The binder, a nanobody, covers a patch of strands and adjoining loops on its target, a DUF551 domain-containing protein. All structures and binding outcomes described here are computational predictions, and none comes from an assay.

The target sequence is: MSKYDWSKVSEEANYVATDKDMVQVEFTEKPIICLNSGMWIDGTINGYHDYTHNDKLSDFKGDWKDSLEERPK

The starting nanobody sequence is: QWQLVESGGGLVQAGGSLRLSCTASGRIEELLRMGWYRQTAGNEREWVAFISYDGSSDYADSVKGRFTISRDNAKNTVYLQMNSLKPEDTAVYYCARPRRNGRNYLGADYWGQGTPVTVSS

The predicted pose of the binder on its target:
């Protein structure tokens, strides 16, 4: 079973994760964990390029560090 | 349409305190994550503070221990308490919605108009 309802995720997003504060976030490239901020972050120096503004409270249950999922094929 | 409105700026002597407010108008009832930024004349905007939905916070080194970011979700408002102010804190202060960035909080959206703060020696 998927961790997320991908029918409600932006078409350009390839990954979804849930941060420690329970905010669900979409990414185009695979994110990494930042323990200092409690967030999944874009690993590139050029910054976050996803401008969807679709942040919402997540329904994911469990440890936020295990929340990453790649879009199912 | 989303609008952020800063208030609470003004003139204060060094060592003094101010509290800034950032309130959303329109349908921005989901202030999930917010940041405070500031801009001095001739410089780019710099990140000052960040607050997450659960109230966790982070600060630029130059303000740690002096500034406190907080939120009141019932009032859809984010605050910046600024204590022990220095002349170097003189700037226009903005609240904005931070973009997610792998290294820092430098990018943001939905900038407010800014509230000027002047700290005199």
């Amino acid at each position: 079973m998927s961790k997320y309802d991908w029918s409600k995720v932006s078409e350009e997003a390839n990954y979804v994760a849930t941060d420690k504060d329970m905010v669900q976030v979409e990414f185009t490239e695979k994110p990494i964990i930042c323990l200092n901020s409690g967030m999944w972050i874009d690993g590139t120096i050029n910054g976050y390029h996803d401008y969807t503004h679709n942040d919402k409270l997540s329904d994911f249950k469990g440890d936020w560090k295990d929340s990453l999922e790649e879009r199912p094929k | 349409q989303w609008q952020l409105v800063e208030s609470g700026g003004g003139l204060v002597q060094a060592g003094g305190s101010l509290r800034l407010s950032c309130t959303a108008s329109g349908r921005i009832e989901e202030l999930l994550r917010m940041g405070w930024y500031r801009q001095t004349a001739g410089n780019e905007r710099e990140w000052v503070a960040f607050i997450s939905y659960d109230g966790s916070s982070d600060y630029a080194d130059s303000v740690k221990g002096r500034f406190t970011i907080s939120r009141d979700n019932a009032k859809n408002t984010v605050y910046l308490q600024m204590n022990s102010l220095k002349p170097e804190d003189t700037a226009v202060y903005y609240c904005a919605r931070p973009r997610r960035n792998g290294r820092n909080y430098l990018g943001a959206d939905y900038w407010g108009q800014g509230t000027p703060v002047t700290v005199s020696s």

Each step makes one or more swaps in the nanobody and ranks the variant against the current lead, the best design up to that point. The nanobody's binding loops are CDR1, CDR2 and CDR3, and numbering runs sequentially along each chain, without an antibody scheme.

## Step 1: Positions 32, 97 and 103

Do arginine in place of Leu32, lysine in place of Arg97 and phenylalanine in place of Arg103 sacrifice binding strength? Yes, predicted strength drops, and the starting design remains the current lead. Neither design is placed reliably on the target, so contacts cannot explain these CDR1 and CDR3 swaps.

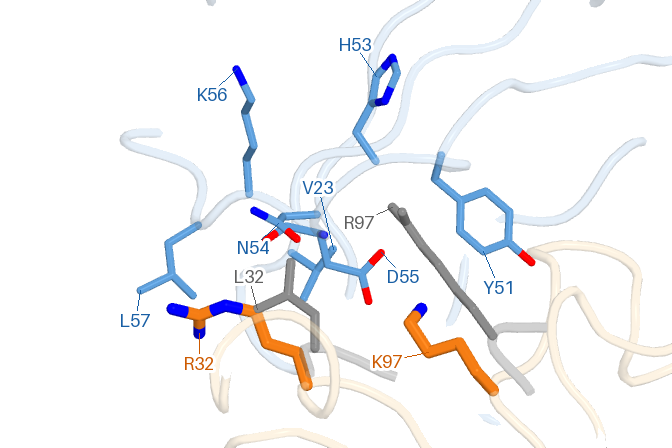
Arginine in place of Leu32 and lysine in place of Arg97, with old side chains gray, new ones orange, and target residues, including Val23, Asp55 and Leu57, blue. Throughout, dashed lines are the polar contacts of just the one model drawn; the discussion ignores those that don't recur across predictions.

## Step 2: Position 53

Is arginine in place of Tyr53 expected to increase affinity for the target? No, little change is expected, and the tyrosine stays. CDR2 trades an aromatic ring for a positive charge, but the binding geometry is uncertain with either.

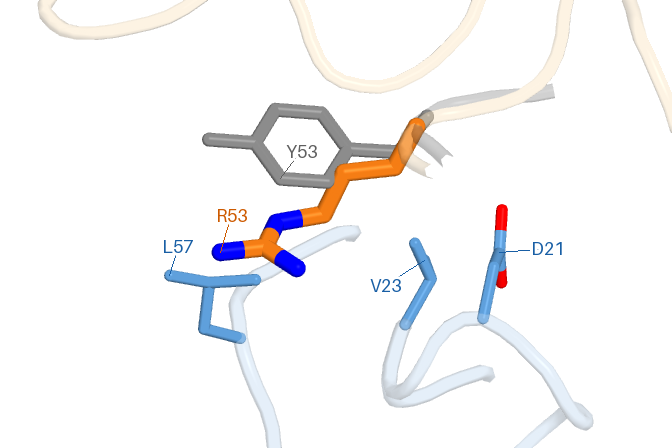
Arginine in place of Tyr53, with target Asp21, Val23 and Leu57.

## Step 3: Position 54

Does tyrosine in place of Asp54 improve complementarity at the interface? No, modelled binding worsens, so the swap is dropped. A bulky ring replaces a small acid in CDR2, and there are no dependable contacts to show why that hurts.

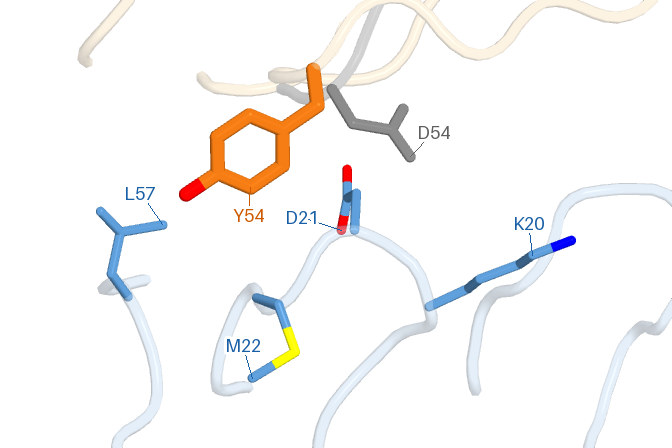
Tyrosine in place of Asp54, with target Lys20, Asp21 and Met22.

## Step 4: Positions 98 and 107

What do leucine in place of Pro98 and arginine in place of Gly107 do to the strength of the complex? They are predicted to strengthen it, and this variant becomes the current lead.

The nanobody now takes a defined position, yet neither new residue keeps steady contact with the target. Proline restricts a backbone and glycine loosens it, so replacing them may reshape CDR3 to present its other side chains better. Either swap, or both, could be responsible.

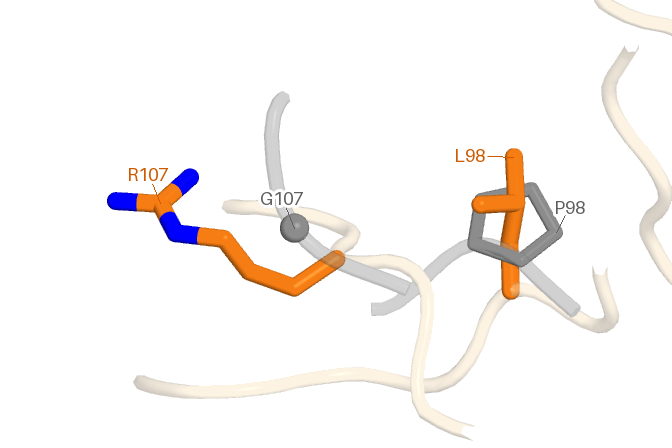
Leucine in place of Pro98 and arginine in place of Gly107, with the old binder overlaid on the new pose and no target residue near enough to draw.

## Step 5: Positions 33 and 103

Do tyrosine in place of Arg33 and tyrosine in place of Arg103 cost binding strength? Yes, the predicted loss is large, and neither is kept.

In the current lead, Arg33 of CDR1 forms salt bridges with target Asp19 and Asp21 and rests against target Val23. Arg103 of CDR3 only grazes target Gly47 and Tyr48. The variant has no clear placement, and the lost salt bridges are the likelier cause.

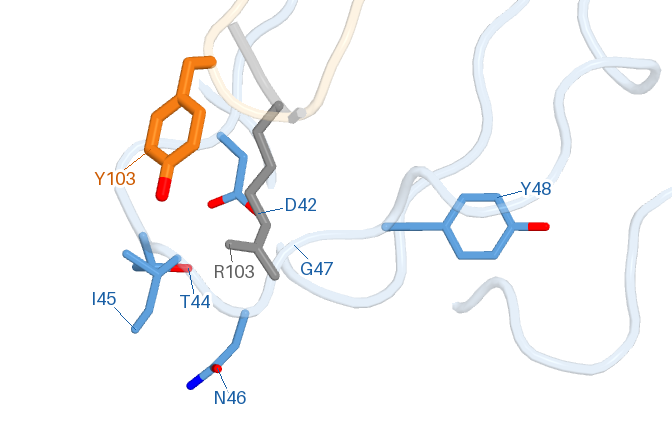
Tyrosine in place of Arg103, overlaid on the earlier pose, with target Gly47 and Tyr48.

## Step 6: Position 33

Is lysine in place of Arg33 expected to raise affinity? No, a steep decrease is expected, and arginine stays.

Lysine keeps the positive charge, yet the nanobody no longer docks reliably. Arginine's broad guanidinium group can engage target Asp19 and Asp21 together, an arrangement that lysine's single amino group probably cannot reproduce.

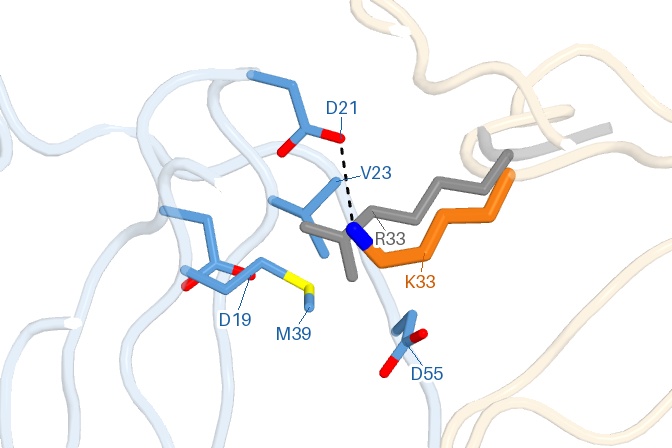
Lysine in place of Arg33, with target Asp19, Asp21 and Val23.

## Step 7: Position 100

Does tyrosine in place of Arg100 improve the fit to the target? No, computed binding worsens, and the current lead stands.

Arg100 of CDR3 makes a salt bridge to target Asp19, lies against target Val25 and Met39, and hydrogen-bonds to the backbone of target Trp40. Tyrosine offers nonpolar surface but no charge, which may explain why the variant's placement is uncertain.

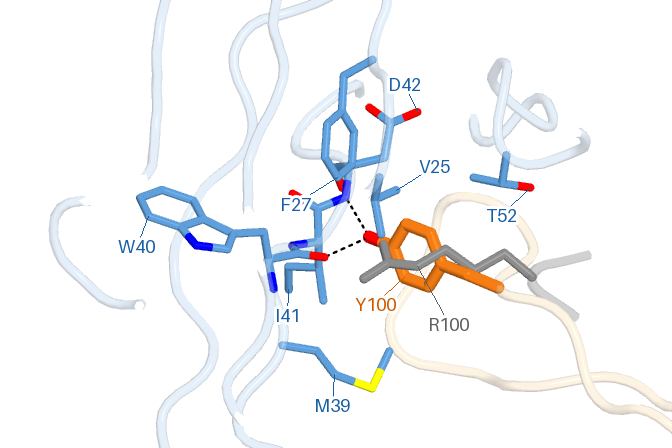
Tyrosine in place of Arg100, with target Val25, Met39 and Trp40.

## Step 8: Position 33

What does leucine in place of Arg33 do to the complex? It is predicted to weaken it greatly and is discarded. Leucine could in principle cover target Val23, but it cannot pair with the two target aspartates, and no stable arrangement emerges. Nonpolar bulk alone appears no more adequate here than charge alone.

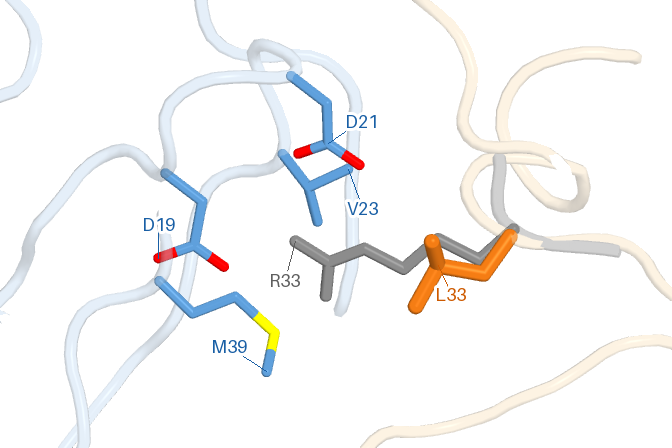
Leucine in place of Arg33, overlaid on the earlier pose, with target Asp19, Asp21 and Val23.

## Step 9: Position 52

Does leucine in place of Ser52 sacrifice binding strength? No, predicted strength improves, making this the current lead.

Serine at this CDR2 position touches target Asp21. Leucine keeps that contact and also reaches target Met39. The gain plausibly comes from a longer, nonpolar side chain covering part of the methionine.

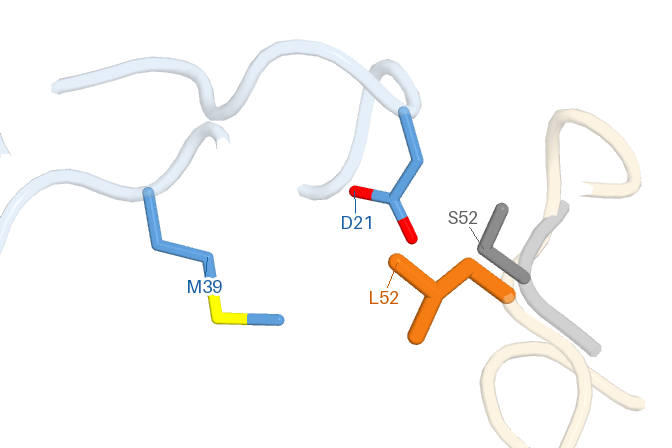
Leucine in place of Ser52, with target Asp21 and Met39.

## Step 10: Positions 30, 33 and 100

Are phenylalanine in place of Glu30, tyrosine in place of Arg33 and tyrosine in place of Arg100 expected to increase affinity? No, a large decrease is expected, and all are dropped.

Glu30 of CDR1 leans on target Leu57 in the current lead, while both arginines pair with target Asp19. The rings cannot supply those salt bridges, and docking becomes unreliable. Each tyrosine is already unfavorable alone, so the phenylalanine cannot be judged.

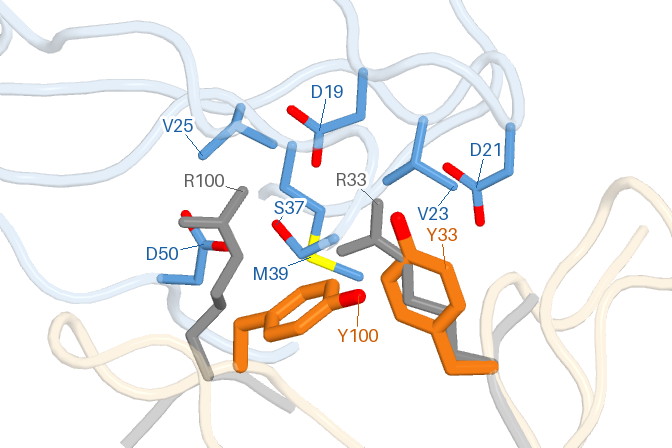
Tyrosines in place of Arg33 and Arg100, overlaid on the earlier pose, with target Asp19, Asp21 and Met39.

## Step 11: Positions 30, 52 and 99

Do leucine in place of Glu30, lysine in place of Leu52 and lysine in place of Arg99 improve complementarity? No, modelled binding is about the same, so the current lead stays.

Leu30 keeps the contact with target Leu57. Lys52 still touches target Asp21, but trades target Met39 for a hydrogen bond to the backbone of target Ser37. In CDR3, Arg99 touches target Thr52 and forms a salt bridge with target Asp55, whereas Lys99 loses the bridge and hydrogen-bonds to that threonine's backbone. The gains and losses may cancel.

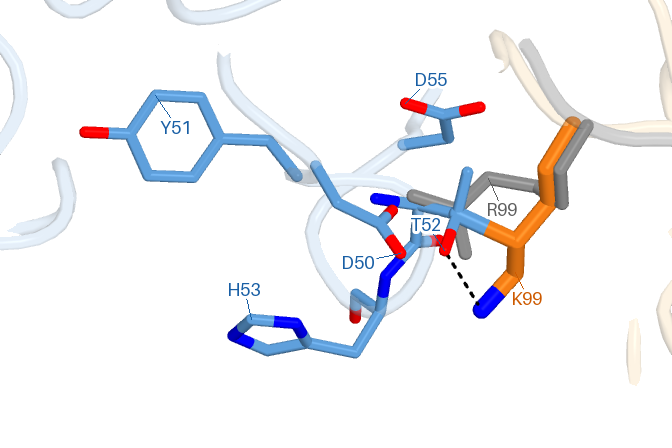
Lysine in place of Arg99, with target Thr52 and Asp55.

## Step 12: Positions 30, 33 and 99

What do alanine in place of Glu30, glycine in place of Arg33 and glycine in place of Arg99 do to the complex? They sharply weaken it in the prediction and are not kept. The side chains that pair with target Asp19, Asp21 and Asp55 from these positions are gone, as is any defined placement. Losing Arg33 could be enough, though the glycines may also loosen their loops.

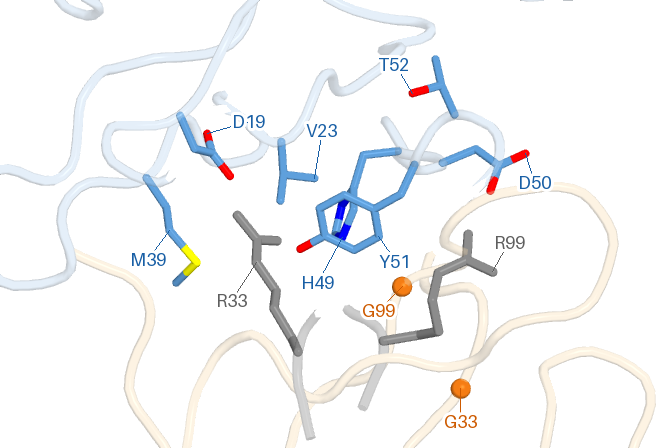
Glycines in place of Arg33 and Arg99, with target Asp19, Val23 and Thr52.

## Step 13: Position 102

Does tyrosine in place of Gly102 give up binding strength? No, predicted strength is roughly preserved, but without a gain the glycine stays.

The backbone of Gly102 in CDR3 hydrogen-bonds to target His49. Tyrosine loses that bond and merely brushes target Gly47, suggesting that the bond is dispensable and the ring finds little to hold.

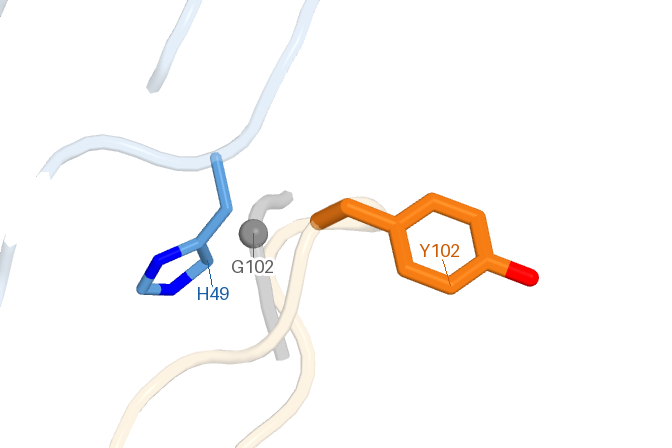
Tyrosine in place of Gly102, with target His49.

## Step 14: Positions 32, 97 and 99

Are histidine in place of Leu32, threonine in place of Arg97 and serine in place of Arg99 expected to raise affinity? No, a large fall is expected, leaving the current lead unchanged.

Leu32 nestles among target Val23, Asp55, Lys56 and Leu57, Arg99 pairs with that same aspartate, and Arg97 has no lasting target contact. The variant finds no settled position. Poorer nonpolar packing and a missing salt bridge may both contribute.

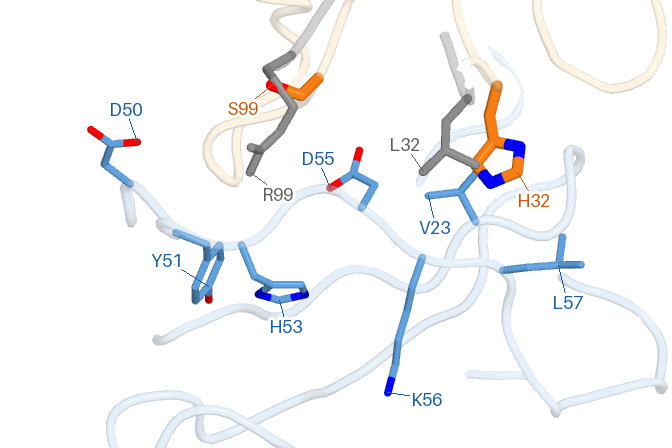
Histidine in place of Leu32 and serine in place of Arg99, with target Val23, Asp55 and Leu57.

## Step 15: Position 53

Does glutamate in place of Tyr53 make the surfaces more complementary? No, computed binding becomes far worse, and tyrosine is retained.

Tyr53 lies against target Asp21, Met22 and Leu57, and its backbone hydrogen-bonds to the aspartate. Glutamate removes the ring, brings negative charge toward that acid and leaves the docking uncertain. Repulsion would fit the harmlessness of arginine in step 2, although that comparison involves two poorly defined complexes.

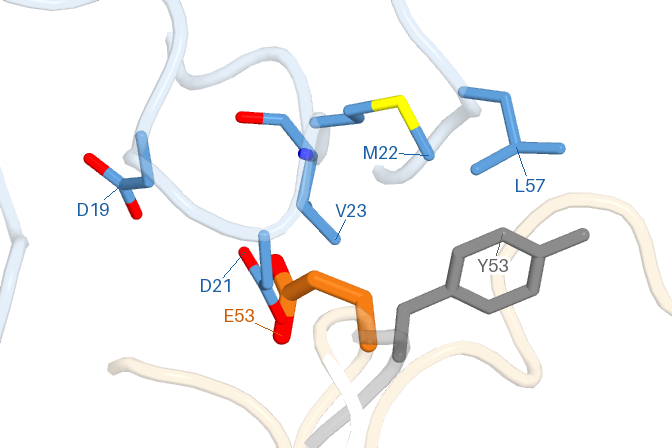
Glutamate in place of Tyr53, overlaid on the earlier pose, with target Asp21, Met22 and Leu57.

## Step 16: Positions 32, 53 and 104

How do arginine in place of Leu32, phenylalanine in place of Tyr53 and aspartate in place of Asn104 affect the strength of the complex? They are predicted to weaken it severely, and none is carried forward.

Arginine puts a charge where Leu32 meets target Val23 and Leu57, and phenylalanine removes only a hydroxyl. Aspartate adds an acid where Asn104 of CDR3 touches target Ile41. With no trustworthy placement the cause is unclear, though arginine at 32 also features in the loss at step 1.

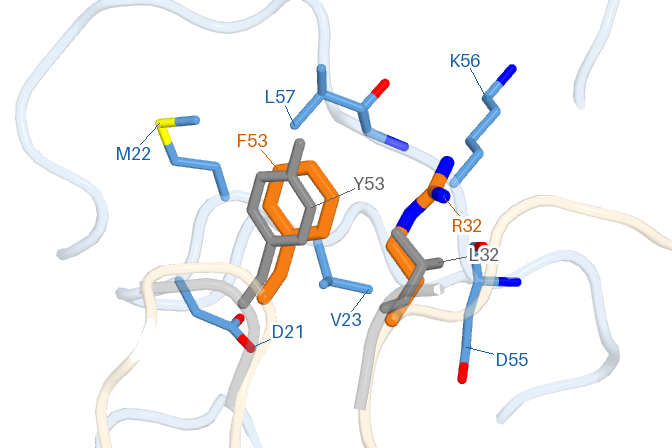
Arginine in place of Leu32 and phenylalanine in place of Tyr53, with target Asp21, Val23 and Leu57.

## Step 17: Positions 52, 54 and 102

Do tyrosine in place of Leu52, histidine in place of Asp54 and tyrosine in place of Gly102 sacrifice strength? Yes, predicted binding falls a long way, so the current lead holds.

Leu52 and Asp54 both sit against target Asp21, with the leucine also meeting target Met39. The variant has no dependable geometry. Because tyrosine at 102 is tolerated alone, crowding by the new CDR2 rings is a reasonable suspicion.

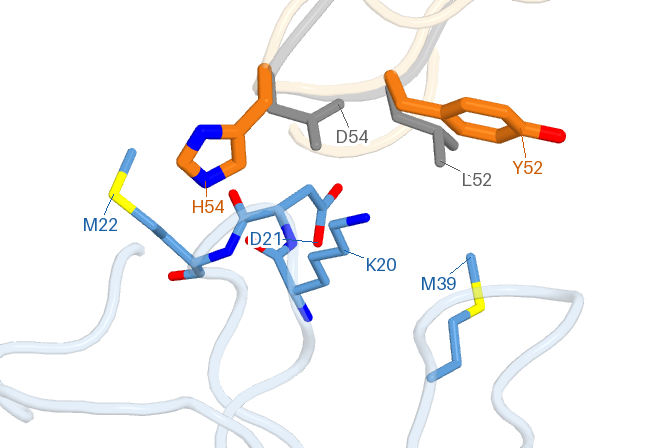
Tyrosine in place of Leu52 and histidine in place of Asp54, overlaid on the earlier pose, with target Asp21 and Met39.

## Step 18: Positions 33, 99 and 100

Are methionine in place of Arg33, asparagine in place of Arg99 and methionine in place of Arg100 expected to increase affinity? No, a major decrease is expected, and the arginines remain. These neutral side chains cannot form the salt bridges to target Asp19, Asp21 and Asp55, which probably explains why the nanobody no longer settles on the site.

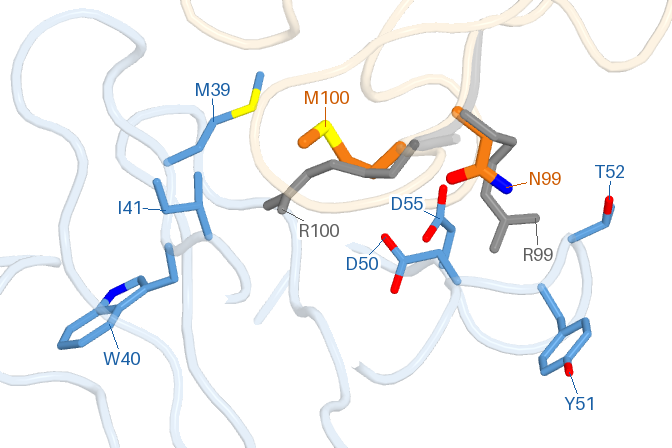
Asparagine in place of Arg99 and methionine in place of Arg100, overlaid on the earlier pose, with target Met39, Thr52 and Asp55.

## Step 19: Positions 30, 58 and 104

Do serine in place of Glu30, asparagine in place of Asp58 and glycine in place of Asn104 improve complementarity? Yes, modelled binding improves, and this variant becomes the current lead.

Ser30 gives up the contact with target Leu57, and position 58 in CDR2 has no steady partner before or after. Where Asn104 rests on target Ile41, glycine only skims that residue and target Met39. Elsewhere, binder Gly102 gains a backbone-to-backbone hydrogen bond with target Asp42, while binder Arg33 loses touch with target Met39. Removing two negative charges may suit this acidic site, and glycine may let CDR3 adjust, but no single swap can be credited.

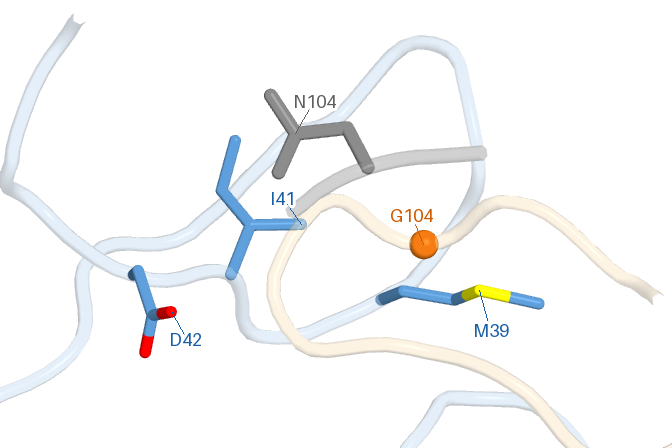
Glycine in place of Asn104, with target Met39, Ile41 and Asp42.

## What the target wants

The best design overall carries the swaps from steps 4, 9 and 19. Its predicted binding is far better than that of the start, and its interface is modelled with moderate confidence.

Its sequence is: QWQLVESGGGLVQAGGSLRLSCTASGRIESLLRMGWYRQTAGNEREWVAFILYDGSSNYADSVKGRFTISRDNAKNTVYLQMNSLKPEDTAVYYCARLRRNGRGYLRADYWGQGTPVTVSS

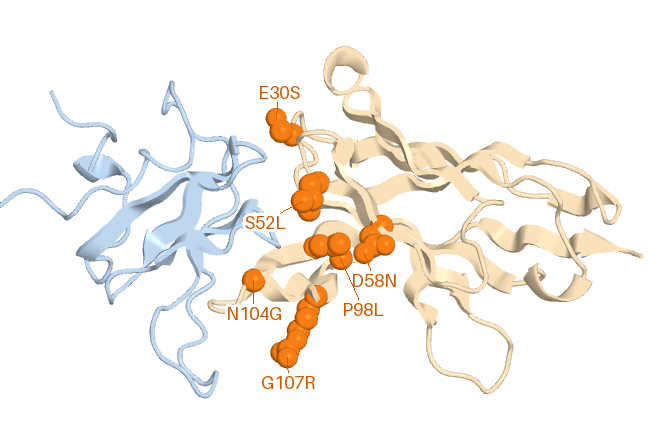
The whole final complex, with the target pale blue, the binder pale orange and side chains that differ from the start as orange spheres.

The predictions favor arginines facing the target's aspartates. Binder Arg33 spans target Asp19 and Asp21, and even lysine is a poor substitute. Binder Arg100 joins it at target Asp19. Binder Arg99 pairs with target Asp55, although lysine is tolerated there in one combination.

Around these charges, the predictions favor nonpolar contact: binder Leu32 on target Val23 and Leu57, binder Tyr53 on that same leucine, and binder Leu52 reaching target Met39. They also favor Leu98 with Arg107 in CDR3, perhaps for loop shape, and binder Ser30, Asn58 and Gly104 as a set. They argue against replacing Arg33, removing the charge of Arg100 or putting an acid at 53, and, less certainly, against polar side chains at 32 and bulky rings at 52 and 54.